# Mutating a minibinder against cytidine deaminase

The starting design is an 89-residue minibinder with no reliably predicted position on its target, a Bacillota cytidine deaminase.

Target: MNVNTIIEKEDIPVQELVRSALEARKKAYAPYSGYMVGAAVLTNELRIYTGCNIENASYSPSICAERTAVSKAVSEGKRRFKAIAVAGGPKGEEISQYAYPCGVCRQVLREFADPDEFIVIVARSGRDFKMHLLKELLPESFGPDNLKT

Starting binder: VDDEYDVEYTPEYITRRVMRAAKRAIKTAKKDKDESKKEKVKTVISAIKNLILNILEVAKDPKEREKIIKLAKILLPIVLKLAIKLLKQ

All structures and outcomes here are computed, not measured, so every binding effect is a prediction. Each variant mutates the incumbent, the best binder so far, and is compared with it.

## A47S and V58A

Q: Say we engineer A47S and V58A into the binder. Gain, loss, or no real change in predicted binding?

A: Loss. Both mutations lie in helix 2. Neither design settles into a dependable pose, so contacts cannot explain the difference. The start remains the incumbent.

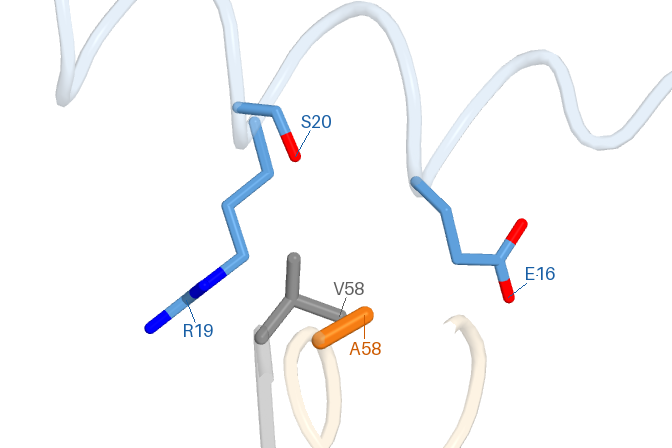
V58A near target E16, R19 and S20, with the old side chain gray, the new one orange and target residues blue. Each close-up shows one of several predicted models, with close polar atoms joined by dashes; some don't hold up in repeat predictions, and the text doesn't count them.

## A47G and I55M

Q: Do A47G and I55M reduce the binder's predicted affinity?

A: No, they raise it greatly, and a definite pose appears. In helix 2, M55 packs against target E16, while G47 just grazes target E45 and L46. Glycine may allow a closer approach, and flexible methionine may fit better than branched isoleucine, though their effects cannot be separated. This becomes the incumbent.

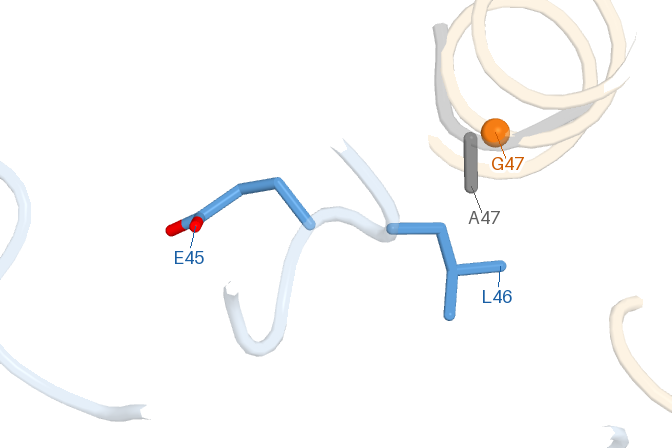
A47G beside target E45 and L46.

## A29K and L53E

Q: Do A29K and L53E make the modelled binding better?

A: No, it is far worse. Neither position, in helices 1 and 2 respectively, steadily touches the target before or after. Yet the binder's N-terminal loop loses contacts with target V14, Q15 and R19, although binder Y13 gains a hydrogen bond to Q15. Replacing hydrophobic side chains with charged ones may disturb the binder's own packing.

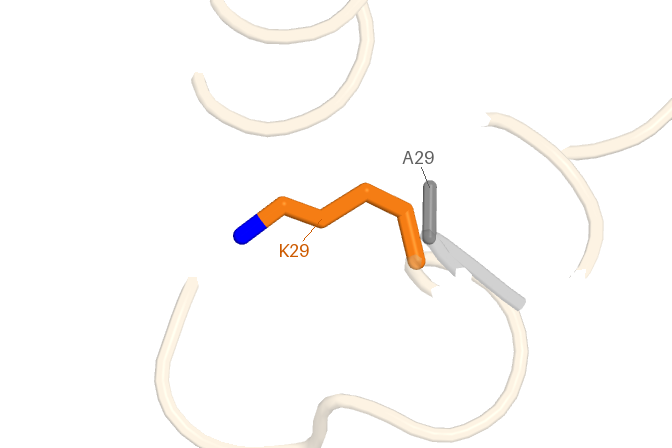
A29K, with no target residue close enough to draw.

## R17K and M55H

Q: With R17K and M55H, is the prediction a gain, a loss, or no real change?

A: A large loss, leaving no reliable pose. Both original residues meet target E16: R17 by a salt bridge from helix 1, M55 by packing. Lysine keeps the charge but has less reach, and histidine is stiffer and more polar than methionine. Either could be responsible.

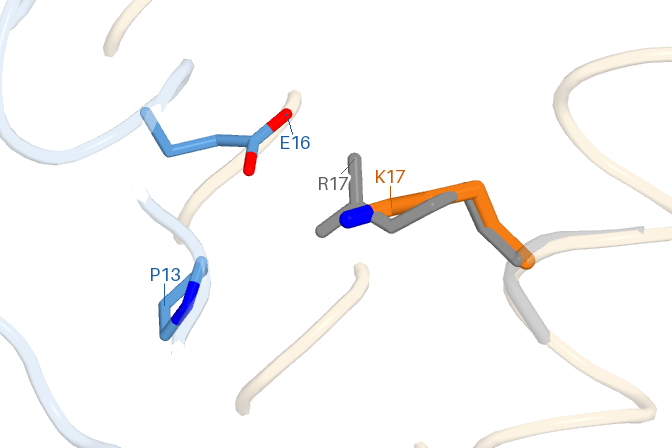
R17K near target P13 and E16, with the variant laid onto the earlier pose.

## V7G and R20K

Q: Do V7G and R20K lower the computed affinity?

A: Yes, sharply, and the pose becomes uncertain. In the incumbent, the backbone of loop residue V7 hydrogen-bonds to target Q15 and R19, and R20 in helix 1 forms a salt bridge with target E8. Lysine preserves that charge, so a loop loosened by glycine is the likelier cause.

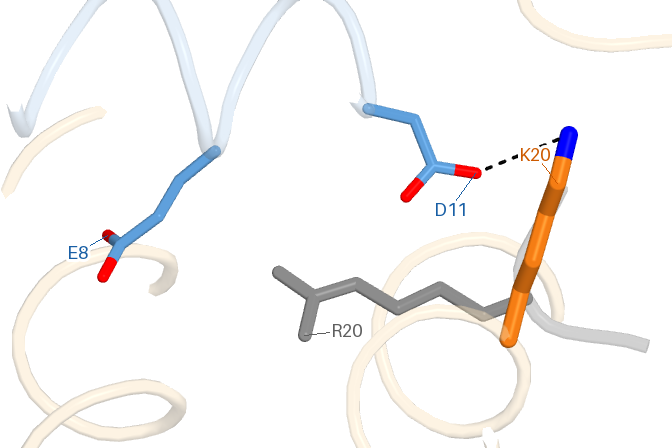
R20K near target E8 and D11.

## D2E and V58A

Q: Is the binder predicted to bind better with D2E and V58A?

A: No, much worse. Loop residue D2 makes a backbone-to-backbone hydrogen bond with target R127, whereas E2 holds no steady contact. A58 trades valine's packing on target S20 for E16, keeps R19 and adds a backbone hydrogen bond to it. The released N-terminus may be the costlier change.

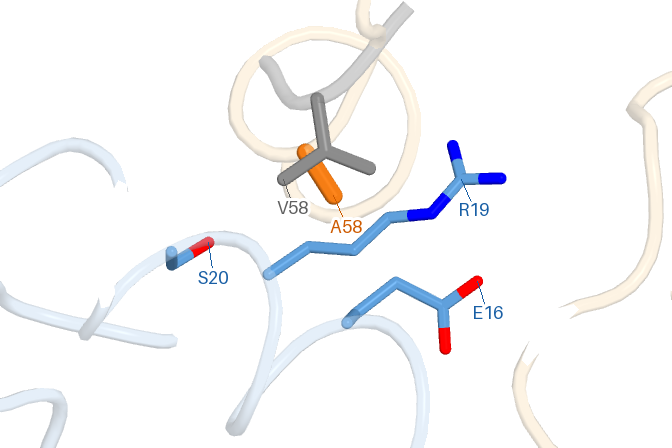
V58A beside target E16, R19 and S20.

## R20E and N50R

Q: Suppose we introduce R20E and N50R. Does predicted binding rise, fall, or hold?

A: It falls steeply, and the pose shifts. Binder position 20 gives up its salt bridge with target E8 and puts a negative charge near target D11. In helix 2, N50 hydrogen-bonds to the target's E45 backbone and packs on L46 and R47; R50 instead bridges to target E76 but sits near the positive R47. Helix 1 gains contacts while the N-terminal loop sheds some. Repulsion at both sites plausibly contributes.

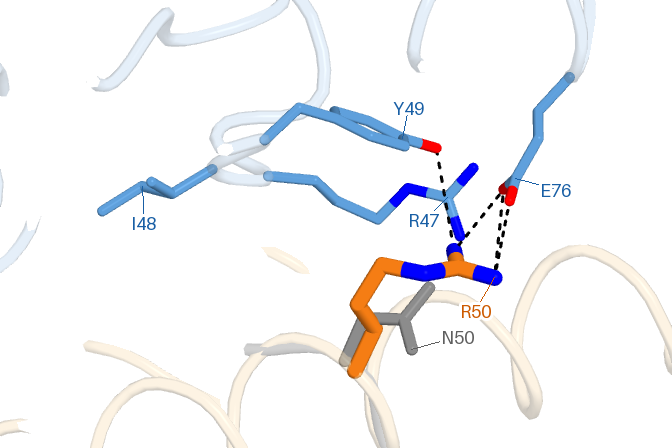
N50R near target R47, I48, Y49 and E76, with the old binder laid onto the new pose.

## Y5W and D6L

Q: Do Y5W and D6L weaken the modelled affinity?

A: Yes, they weaken it. In the loop, Y5 packs on target V14 and F129, but the bulkier W5 lies against Q15 and R19. L6 packs on target R127 and F129, giving up aspartate's salt bridges to R19 and R127 and its backbone hydrogen bond to Q15. Greasy contact seems a poor substitute for charge pairing here.

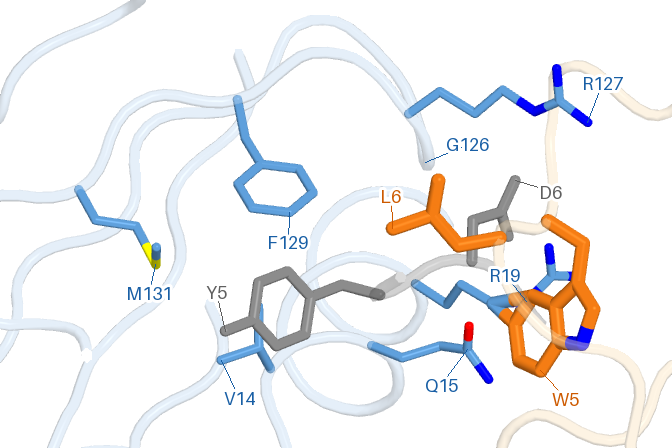
Y5W and D6L among target V14, Q15, R19, R127 and F129.

## D2Y and R20K

Q: Do D2Y and R20K improve predicted binding?

A: Yes, it goes up. Y2 keeps the backbone hydrogen bond with target R127 and adds packing on F129 and M131, hydrophobic residues well suited to an aromatic ring. K20 retains the salt bridge to target E8, though binder D6 loses its bridge to R127. The new packing probably drives the gain, but it is not tested alone. Both mutations carry forward.

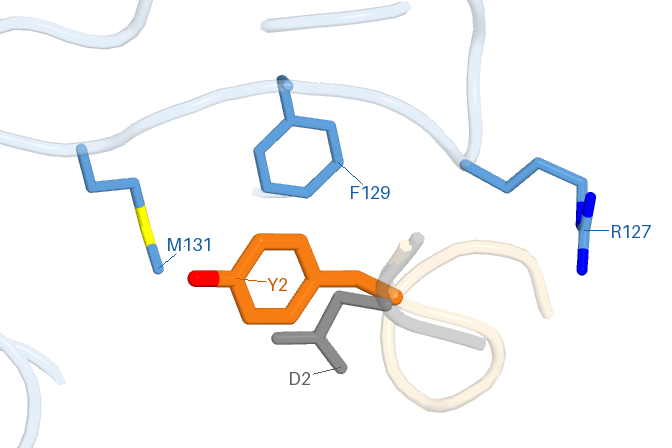
D2Y beside target R127, F129 and M131.

## D6L and V7L

Q: Say the binder receives D6L and V7L. Is a gain, a loss, or little change expected?

A: A large loss, with no trustworthy pose. In the incumbent, both loop residues hydrogen-bond through their backbones to target Q15, and D6 pairs with target R19. Leucine cannot make that salt bridge, and at position 7 it may favor a different backbone shape than valine does.

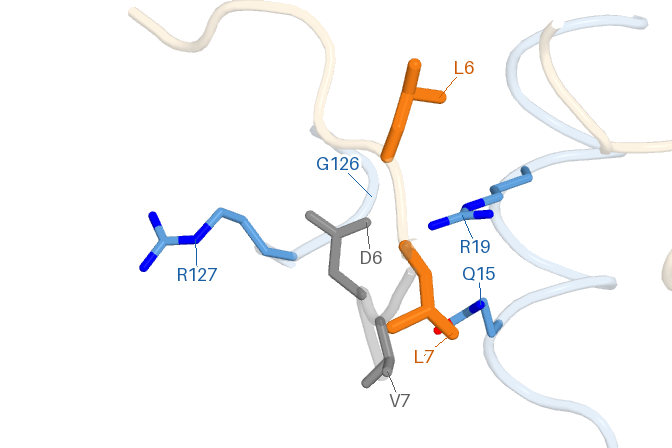
D6L and V7L near target Q15, R19, G126 and R127, with the variant laid onto the earlier pose.

## V1D and M55V

Q: Do V1D and M55V reduce predicted affinity?

A: Yes, greatly. V1 packs on target R127, but D1 finds no steady partner despite its complementary charge. Binder Y2 and D3 also let go of R127, and Y2 leaves target M131. V55 still packs on target E16, now joined by binder Y9, so the visible damage centers on the N-terminus.

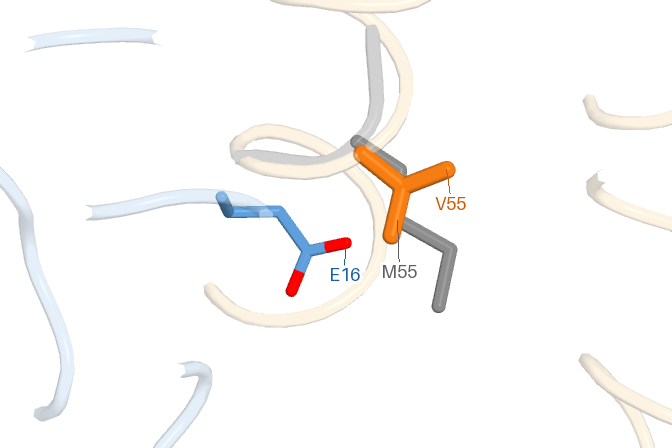
M55V beside target E16.

## Y2D and G47V

Q: Do Y2D and G47V strengthen the computed binding?

A: No, it is far weaker, and no clear pose remains. Y2D removes the ring lying on target F129 and M131. An earlier incumbent holds its pose with D2, however, so valine may add to the harm by crowding target E45 and L46.

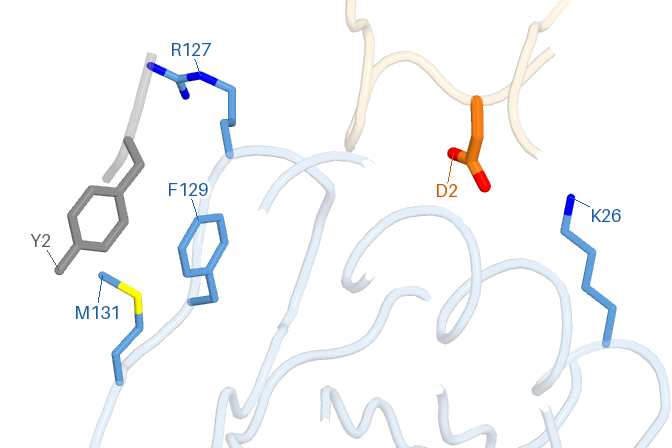
Y2D near target R127, F129 and M131, with the variant laid onto the earlier pose.

## R24I and V58A

Q: Put in R24I and V58A. Gain, loss, or no real change in the model?

A: Gain. In helix 1, R24 touches target E8 and K9, with a salt bridge and hydrogen bond to E8; I24 packs on target D11 instead. A58 again drops target S20 and adds a backbone hydrogen bond to R19. Binder Y9 gains a hydrogen bond to target Q15, and binder K60 packs on R19 despite their like charges.

Smaller side chains may let the binder seat better, but V58A also appears in two losing variants and cannot be credited alone. This is the new incumbent.

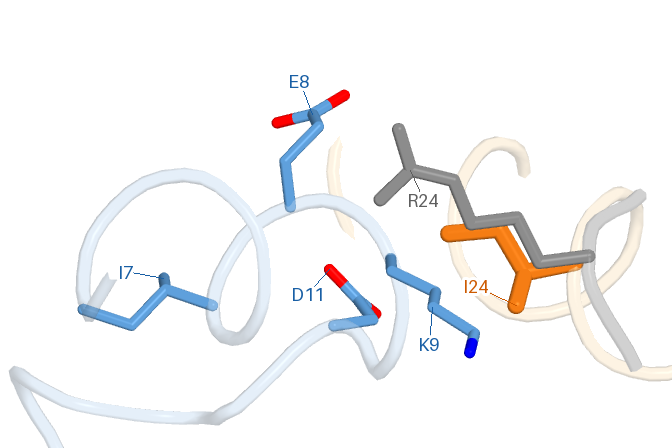
R24I near target I7, E8, K9 and D11.

## A21W and N54L

Q: Do A21W and N54L cut the expected affinity?

A: Yes, heavily, and the placement becomes unreliable. A21 in helix 1 only brushes target D11, but tryptophan may not fit there. N54 in helix 2 packs on target E16 and I48 and hydrogen-bonds to the backbone of strand residues L46 and I48. Leucine's side chain cannot form such bonds.

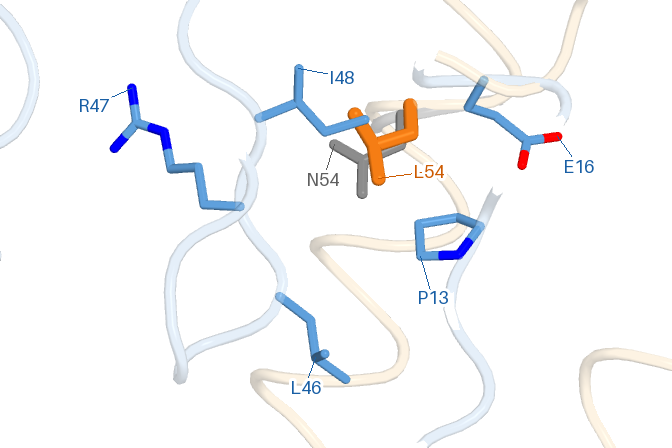
N54L near target E16, L46, R47 and I48, with the variant laid onto the earlier pose.

## Y2D and M55I

Q: Does the model show better binding with Y2D and M55I?

A: No, far worse, without a dependable pose. Both restore starting residues, removing the ring on target F129 and M131 and the methionine on target E16. Branched isoleucine may fit poorly there, but the two effects are entangled.

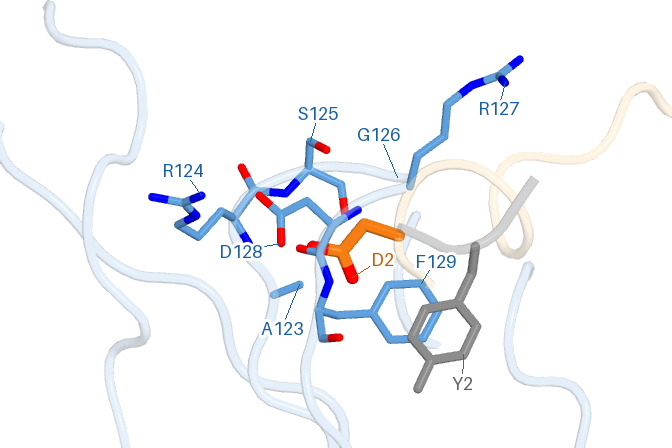
Y2D near target G126, R127 and F129, with the variant laid onto the earlier pose.

## Y2D and Y5V

Q: Say we make Y2D and Y5V. Does predicted binding gain, lose, or stay level?

A: It loses greatly, and the binder moves. D2 has no steady contact, and V5 lies on target R19 rather than V14 and F129. Despite new contacts from binder Y9 and R17, V1 leaves target R127 and D6 releases Q15 and R19. The two tyrosines probably help hold the whole loop in place.

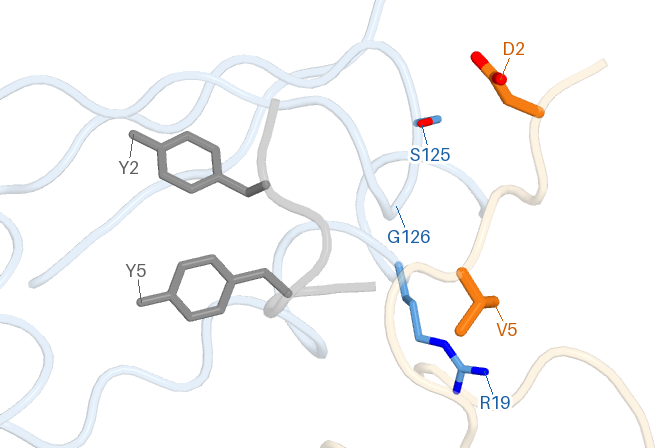
Y2D and Y5V near target R19, S125 and G126, with the old binder laid onto the new pose.

## What the target wants from a binder

The best design carries D2Y, R20K, R24I, A47G, I55M and V58A. It has a confidently modelled interface and is predicted to bind far better than the start.

Final binder: VYDEYDVEYTPEYITRRVMKAAKIAIKTAKKDKDESKKEKVKTVISGIKNLILNMLEAAKDPKEREKIIKLAKILLPIVLKLAIKLLKQ

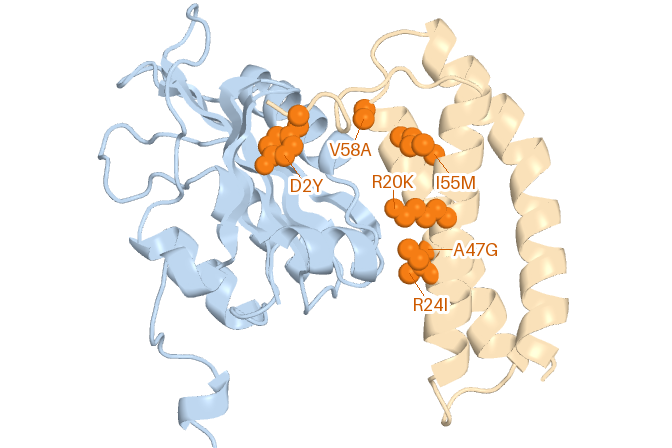
The final complex, with the target pale blue, the binder pale orange and side chains that differ from the start as orange spheres.

Because mutations come in pairs, single-position preferences are inferences. In the binder's N-terminal loop, the predictions favor tyrosines at 2 and 5 against target V14, F129 and M131, aspartates at 3 and 6 against target R127 and R19, and valines at 1 and 7. Backbone hydrogen bonds to target Q15, R19 and R127 help secure this loop.

In helix 1, they favor positive residues at 17 and 20, facing target E16 and E8, and isoleucine at 24 beside target D11. In helix 2, they favor asparagines at 50 and 54 bonding to the backbone of target E45, L46 and I48, methionine at 55 on target E16, glycine at 47 and, alongside I24, alanine at 58.

The predictions argue against stripping the loop's tyrosines or D6, adding bulk at binder positions 21 and 47, putting like charges near target D11 and R47, and charging hydrophobic positions that may support the binder's fold.